The binder, an antibody Fv, covers a surface of a DUF2288 domain-containing protein where several helices meet strands and loops, and where hydrophobic side chains lie among acidic and basic ones. Every structure and binding effect described here is inferred by computation, and none has been observed in an experiment.

Target sequence: MTNNNKLQPREPEDIRSRLLKERGPIDYLEVQKFFAKGVILVVDAQLDLVDVAEKVHADDTACIEEWINDKLVIRAHDEHAKKWLDNNSRFEAVTMMPWVLVQEINQDNDEKTQ

Starting Fv: VH: QVQLVQSGAEVKKPGASVKVSCKASGYISTYSSIHWVRQAPGQRLEWMGWIYLNSGATRYSQKFQDRVTITRDTSTTTAYMELSSLRSEDTAVYYCALYYSSPDDDLINIWGQGTMVTVSS VL: DIVMTQSPDSLAVSLGERATINCKSSQSLEYAGLGMNFLAWYQQKPGQPPNLLIYWASERASGVPDRFSGSGSGTDFTLTISSLQAEDVAVYYCHQPVTKRWTFGGGTKVEIK

Backbone model:
Amino acid sequence: MTNNNKLQPREPEDIRSRLLKERGPIDYLEVQKFFAKGVILVVDAQLDLVDVAEKVHADDTACIEEWINDKLVIRAHDEHAKKWLDNNSRFEAVTMMPWVLVQEINQDNDEKTQ
Amino acid sequence: QVQLVQSGAEVKKPGASVKVSCKASGYISTYSSIHWVRQAPGQRLEWMGWIYLNSGATRYSQKFQDRVTITRDTSTTTAYMELSSLRSEDTAVYYCALYYSSPDDDLINIWGQGTMVTVSS
Amino acid sequence: DIVMTQSPDSLAVSLGERATINCKSSQSLEYAGLGMNFLAWYQQKPGQPPNLLIYWASERASGVPDRFSGSGSGTDFTLTISSLQAEDVAVYYCHQPVTKRWTFGGGTKVEIK
């Protein structure tokens, strides 16, 4: 039985609260820097960005691997970068070392072409 | 440049406790994790546990979990490691280490200078 | 915990010659199948803390000479010193931070032959 009540202090300093505060827009130049380092993970709109970051923090690699297999979490590649430039894409991001988790900000249901 | 500065050497008797401090000198994020690692003379590096400076969350090595307590003071950006019920085999150098990656820098991995703890009668 | 096994325990190499150190892990160090291997190499000289040489299996840390290189993936990794210098006499450790429960290899002492 794992009991998170051992984590202290929990307000507002627990990991989820921190991730919620740090979630925010990231500009294109920062995305380019992180992409060049190979540390961008593109998170499908079906998933909550903070939920994914929590799993990374918890070392739940089995859960992350399932999402990768389902194409819901993808390590960014050149086709992503080209699309982002062509579309002047904007992003919401959360950092969980070494990864930068991103979701594109848009009103369209185009996430599957990311 | 960020440095981790540890408290000075300690000589202790068996059964006592020791508390080693590790203060970040310079600019670091409270989102950093501090790890504690020890090295007995001539032996390998041995991980003891870590603390997340922001929340105070900890994880301990199974070997040490009954005797080690890792804490922090966010106002001074300092982590502490306390080892109780000392034995002669606890004679070692105790290190703190920071592990952090940032968007503008390569991986940041910084070790304190080490704290020699000697346990003898 | 992930067990890290280094070989050899000690190595004597003539100046200017190649030194090779191997590290094997009990589990893959590739994070979640993403192609990034969380394996680090450290150099430690007497009386000093460990000094980072290589991270992510093959990336050279800032200020580390080109003669140090890392390779490998999954469970098998290698540190190579292409032309040993006198200042390279030290103990070398592999390290996995793939989880927050760090583990280290047993070390390889490198000496001048």

Binder residues carry H: for the heavy chain or L: for the light chain, and target residues have no prefix. Numbering runs sequentially along each chain and follows no antibody scheme. Each mutant is made from, and compared with, the template, which is the best design so far.

In the starting template, CDR-H1 and CDR-H2 meet I15, R18 and E22, while CDR-H3 lies against K33, F34, K37 and M97. CDR-L1 and CDR-L2 cover a largely hydrophobic patch around P98 and W99, and CDR-L3 reaches H57 and D59.

H:P103S, in CDR-H3, is predicted to bind about as well as the template. The proline rests against F34, whereas the serine finds no lasting contact, and the binder shifts on the target. The contacts do not explain why giving up this packing costs so little. The template keeps its proline.

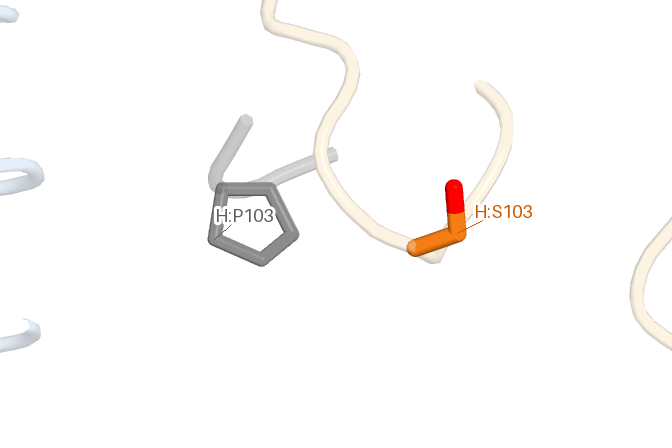
H:P103S, with the old binder laid onto the new pose, the old side chain gray and the new one orange; target residues, blue in close-ups, are too distant to be drawn here. Here and below, any dashes link polar atoms that lie close in one sampled model; some don't hold up in repeat predictions, and the text doesn't count them.

With H:Y31S, in CDR-H1, predicted binding is far better. The tyrosine packs against R18 and E22 and hydrogen-bonds to E22, while the serine only grazes E22 and T95. The pose moves, however, and contacts appear in other loops: H:P103 meets E30, L:A32 meets E65, and L:K100 hydrogen-bonds to the backbone of V56. The bulky ring may have been holding the Fv away from a better overall fit, despite its own good contacts. This mutant becomes the template.

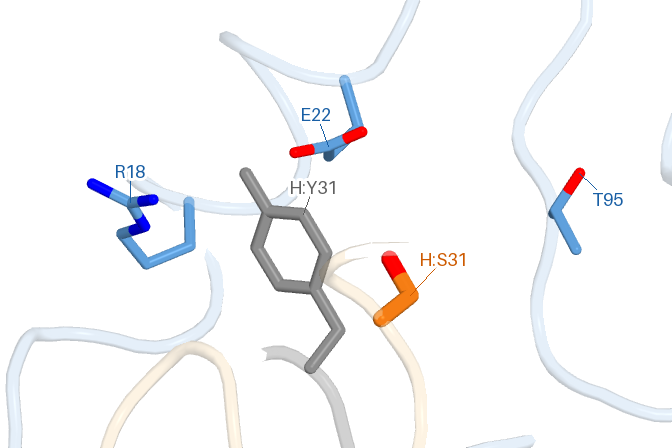
H:Y31S beside target residues R18, E22 and T95.

The CDR-H3 mutant H:S101L is predicted to bind worse. Serine makes only glancing contact with F34, K37 and M97, and leucine packs against F34 and M97. A hydrophobic side chain looks well suited to these two neighbours, so the contacts alone do not account for the result. The serine stays.

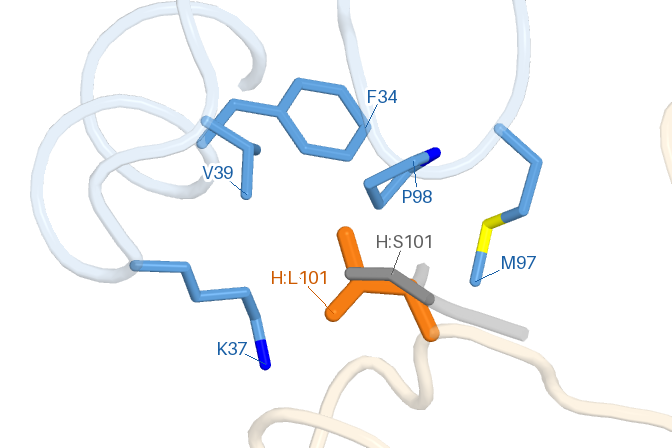
H:S101L among target residues F34, K37, V39, M97 and P98.

L:K100T, in CDR-L3, makes predicted binding worse. The lysine forms a salt bridge with D59, packs along H57 and D59, and hydrogen-bonds to the backbones of V56 and H57. Threonine keeps the main-chain bond to D59 and also packs and hydrogen-bonds there, but it is uncharged and probably too short for the other partners. The contacts of H:P103 with E30 and L:A32 with E65 disappear too, and the mutation is dropped.

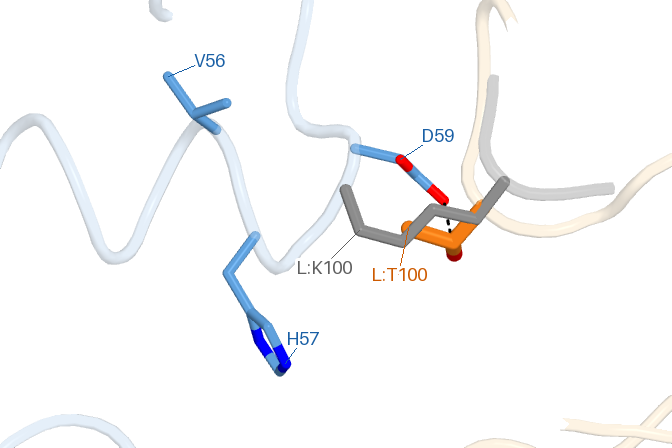
L:K100T with target residues V56, H57 and D59.

For H:N54G, in CDR-H2, the prediction is essentially unchanged. Asparagine lies against R18 and hydrogen-bonds to it, while glycine scarcely reaches E13 and R18. A new hydrogen bond from H:T30 to R18 may make up for the lost one. The template remains as it is.

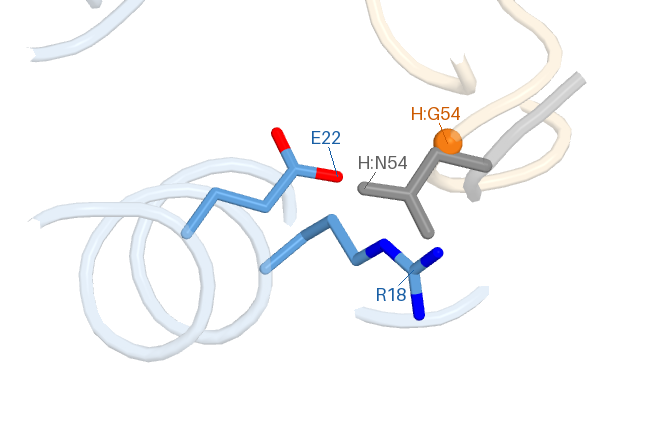
H:N54G near target residues R18 and E22.

H:A57S, also in CDR-H2, is predicted to bind neither better nor worse. Alanine brushes P12, and serine brushes P12 and H57. The added hydroxyl finds no hydrogen-bond partner on the target, which suggests a position at the fringe of the interface. Alanine is retained.

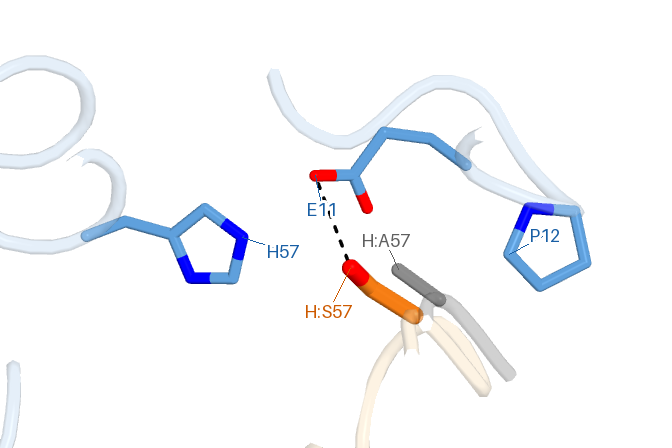
H:A57S with target residues E11, P12 and H57.

The CDR-L1 mutation L:Y31G gives a design predicted to bind far worse. In the template, the tyrosine ring sits against T61 and W99. With glycine, the binder cannot be placed on the target with confidence, so there are no new contacts to compare. Losing the ring's packing is a plausible cause, and glycine may also loosen the loop. The tyrosine stays.

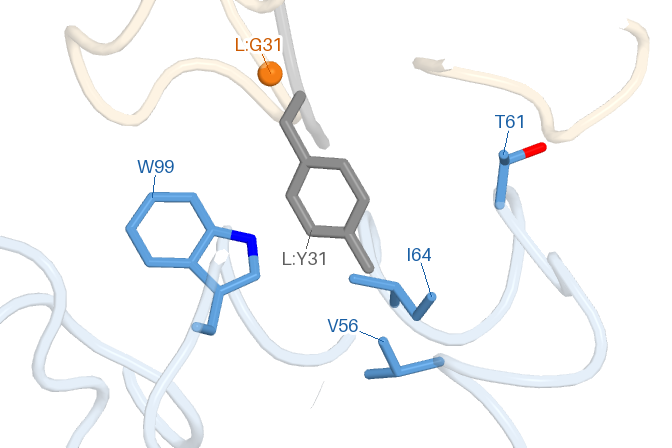
L:Y31G and target residues V56, T61, I64 and W99.

Predicted binding is far worse for H:S55D, in CDR-H2. The serine only skims P12 and R18, yet the aspartate mutant has no reliable pose. One possibility is that a negative charge is unwelcome near E13 and D14, though there are no dependable contacts to confirm it. A position that contributes little can still be sensitive to what replaces it. The mutation is not kept.

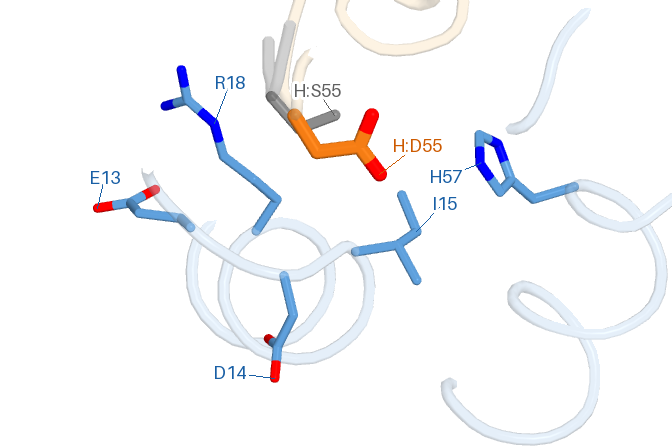
H:S55D near target residues E13, D14, I15, R18 and H57.

H:N54E is predicted to bind far worse than the template. The asparagine's hydrogen bond and packing with R18 give way to a backbone-to-backbone bond with E13, and the new carboxylate lies close to that of E13. The pose shifts: L:W56 gains contact with P98, but H:W50 leaves H57, and H:P103 leaves E30 and K33. Since glycine is tolerated here, the likelier culprit is the glutamate's charge or length, more than the loss of asparagine. The template is unchanged.

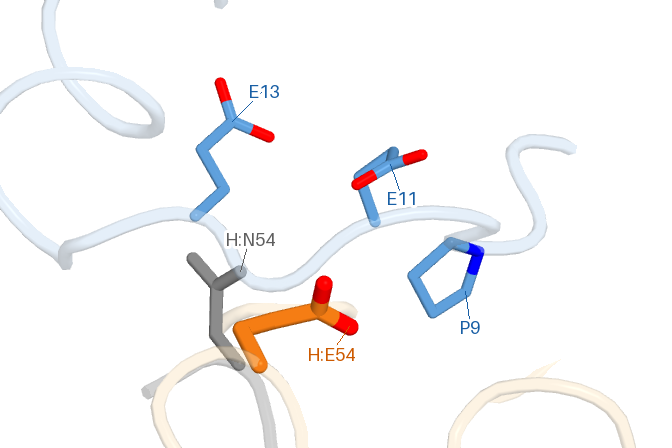
H:N54E with target residues P9, E11 and E13, the old binder laid onto the new pose.

H:S33Y, in CDR-H1, is predicted to bind better. The serine has no persistent contact with the target, whereas tyrosine packs against H57 and M96 and hydrogen-bonds to H57. The ring appears to fill unused space while offering the histidine a polar partner, and this seems to outweigh the loss of a bond between the L:L34 backbone and R75. The mutant becomes the template, which now carries H:Y31S and H:S33Y.

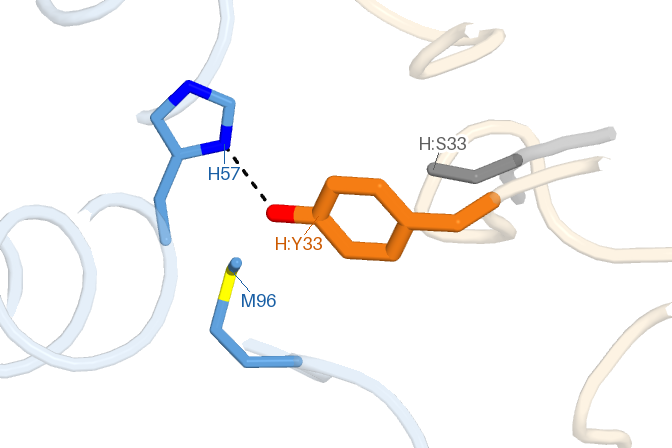
H:S33Y beside target residues H57 and M96.

With H:Y52K, in CDR-H2, the Fv is predicted to bind far worse. Tyrosine lies against I15, L19 and H57. Lysine instead forms a salt bridge with E22 and a hydrogen bond to the T95 backbone, in a shifted pose. CDR-H1 loses its hydrogen bonds from H:T30 to E22, H:S31 to T95 and H:Y33 to H57. The lysine thus seems to take over partners that were already engaged while giving up hydrophobic packing. Tyrosine is retained.

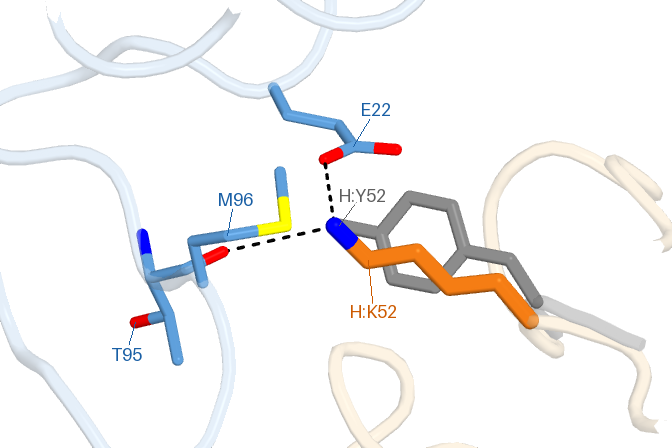
H:Y52K with target residues E22, T95 and M96, the old binder laid onto the new pose.

H:S101L, now made on the template containing H:Y33, leaves predicted binding about level. Where serine lightly touches F34, K37, M97 and P98, leucine packs against F34, K37, V39 and M97. L:L34 regains its contacts with R75, but H:S31 loses T95 and the H:S102 backbone loses its bond to K37, so gains and losses may cancel. The same mutation fared worse earlier, which suggests that its effect depends on the surrounding design. It is not carried forward.

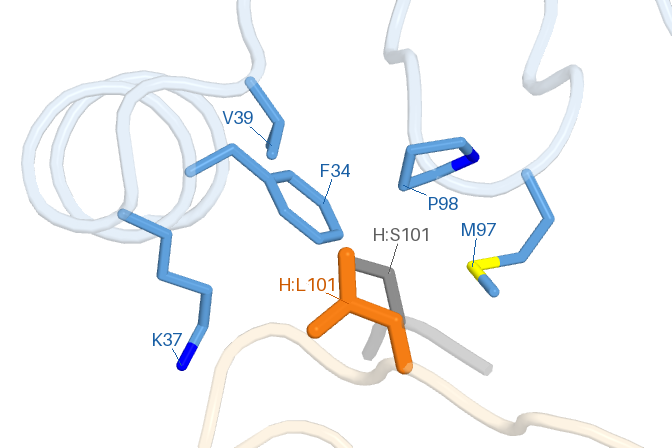
H:S101L in the H:Y33 background, with target residues F34, K37, V39, M97 and P98.

On this template, H:A57S makes no appreciable difference to predicted binding. Alanine and serine both just reach H57. Elsewhere H:N54 gains a hydrogen bond to E22 and H:Y52 loses contact with L19, with no evident net effect. The template keeps alanine.

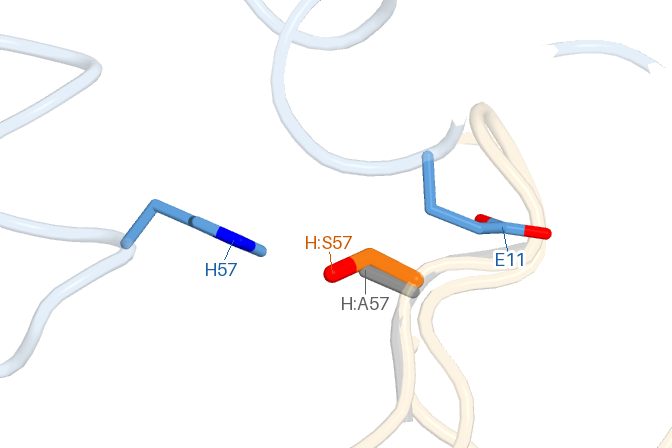
H:A57S in the H:Y33 background, with target residues E11 and H57.

L:K100N is predicted to bind far worse. Of the lysine's contacts, only the main-chain hydrogen bond to D59 survives. The salt bridge, the packing and the bonds to the V56 and H57 backbones all go, and H:Y52 parts from L19. Taken with the threonine mutant, this suggests that a short polar side chain cannot replace lysine's reach and positive charge. Lysine stays.

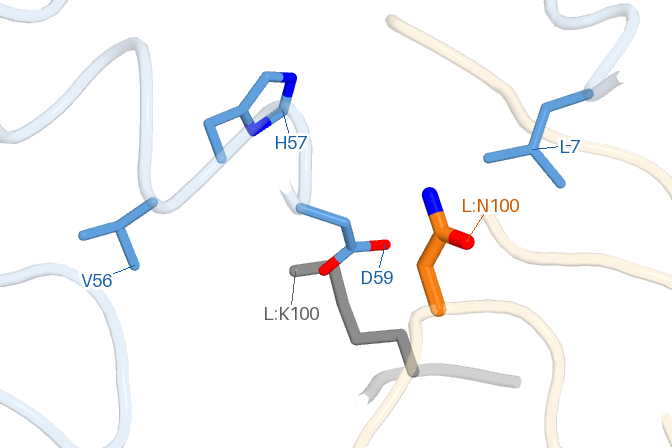
L:K100N with target residues L7, V56, H57 and D59.

The mutant H:S101T is predicted to bind much as the template does. Threonine turns the serine's faint contacts into packing against F34 and M97 and a hydrogen bond to the P98 backbone. As with leucine, closer contact at this position brings no predicted gain, for reasons the contacts leave open. Serine remains in the template.

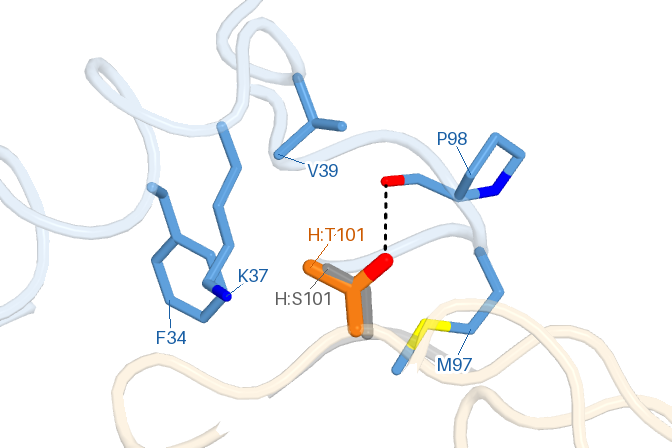
H:S101T among target residues F34, K37, V39, M97 and P98.

Predicted binding is worse with H:D104S, in CDR-H3. Aspartate forms a salt bridge with K33, and serine holds no stable contact. Other contacts rearrange: H:N54 gains E22, H:Q65 gains L7 and L:L34 gains R75, while H:S31 loses T95 and H:Y52 loses L19. The missing charge pair is the simplest explanation, although these other changes may contribute. The aspartate is kept.

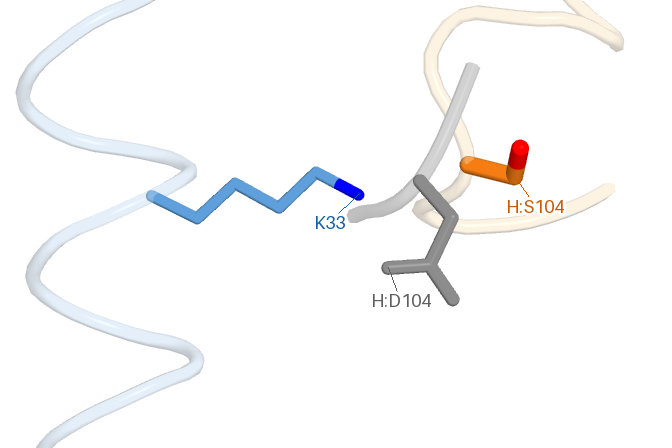
H:D104S and target residue K33.

H:T30R, in CDR-H1, is predicted to bind about the same as the template. Threonine's hydrogen bond to E22 becomes a salt bridge, and H:Y52 loses its contact with L19. The charge pair may do little more than repay the cost of ordering and desolvating a long side chain. The template keeps threonine.

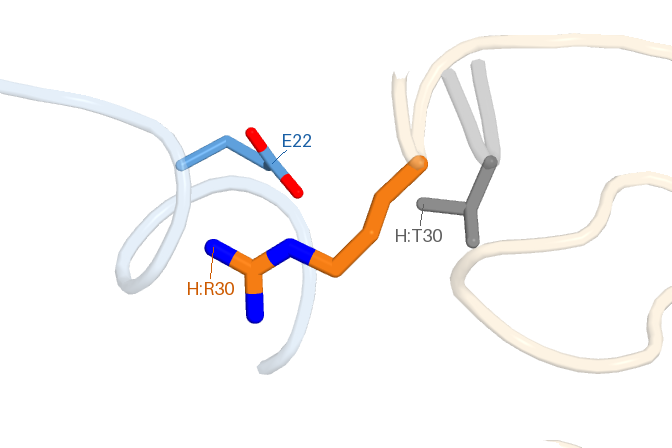
H:T30R and target residue E22.

The best design overall carries H:Y31S and H:S33Y, with the light chain unchanged. It is predicted to bind far better than the starting Fv, and its interface is modelled with moderate confidence.

Final Fv: VH: QVQLVQSGAEVKKPGASVKVSCKASGYISTSSYIHWVRQAPGQRLEWMGWIYLNSGATRYSQKFQDRVTITRDTSTTTAYMELSSLRSEDTAVYYCALYYSSPDDDLINIWGQGTMVTVSS VL: DIVMTQSPDSLAVSLGERATINCKSSQSLEYAGLGMNFLAWYQQKPGQPPNLLIYWASERASGVPDRFSGSGSGTDFTLTISSLQAEDVAVYYCHQPVTKRWTFGGGTKVEIK

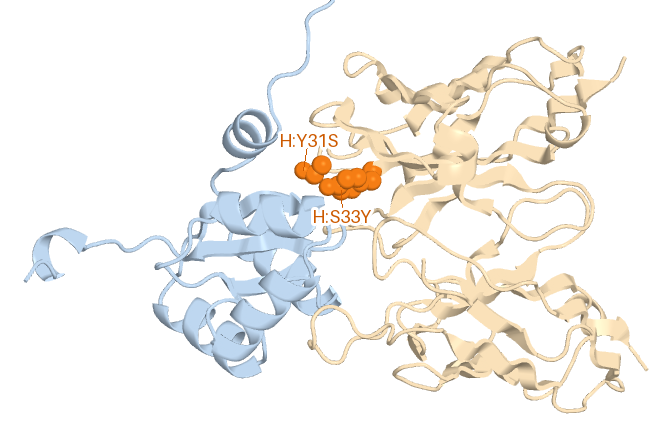
The whole final complex, with the target pale blue, the binder pale orange and the side chains that differ from the start as orange spheres.

Against this target, the predictions favor a small side chain at H:31 and a tyrosine at H:33 that reaches H57 and M96. They also favor keeping the aromatic rings of H:Y52, against I15, L19 and H57, and of L:Y31, against T61 and W99. Two charged residues appear to anchor the interface: the long, positive L:K100, which pairs with D59 and bonds to the neighbouring backbone, and the negative H:D104, which pairs with K33. L:L34, L:M36, L:F38 and L:W56 cover the hydrophobic patch around V39, P98 and W99, although no mutant tests them.

The predictions disfavor acidic side chains at H:54 and H:55, near E13, as well as lysine at H:52, glycine at L:31, and short neutral replacements for either charged anchor. They show no benefit from enlarging H:S101, adding a hydroxyl at H:57 or introducing a salt bridge at H:30, while H:103 tolerates serine and H:54 tolerates glycine. Added contact is favored where it appears to fill a gap, as at H:33, but a side chain's own contacts are an incomplete guide to how well the whole Fv is expected to bind.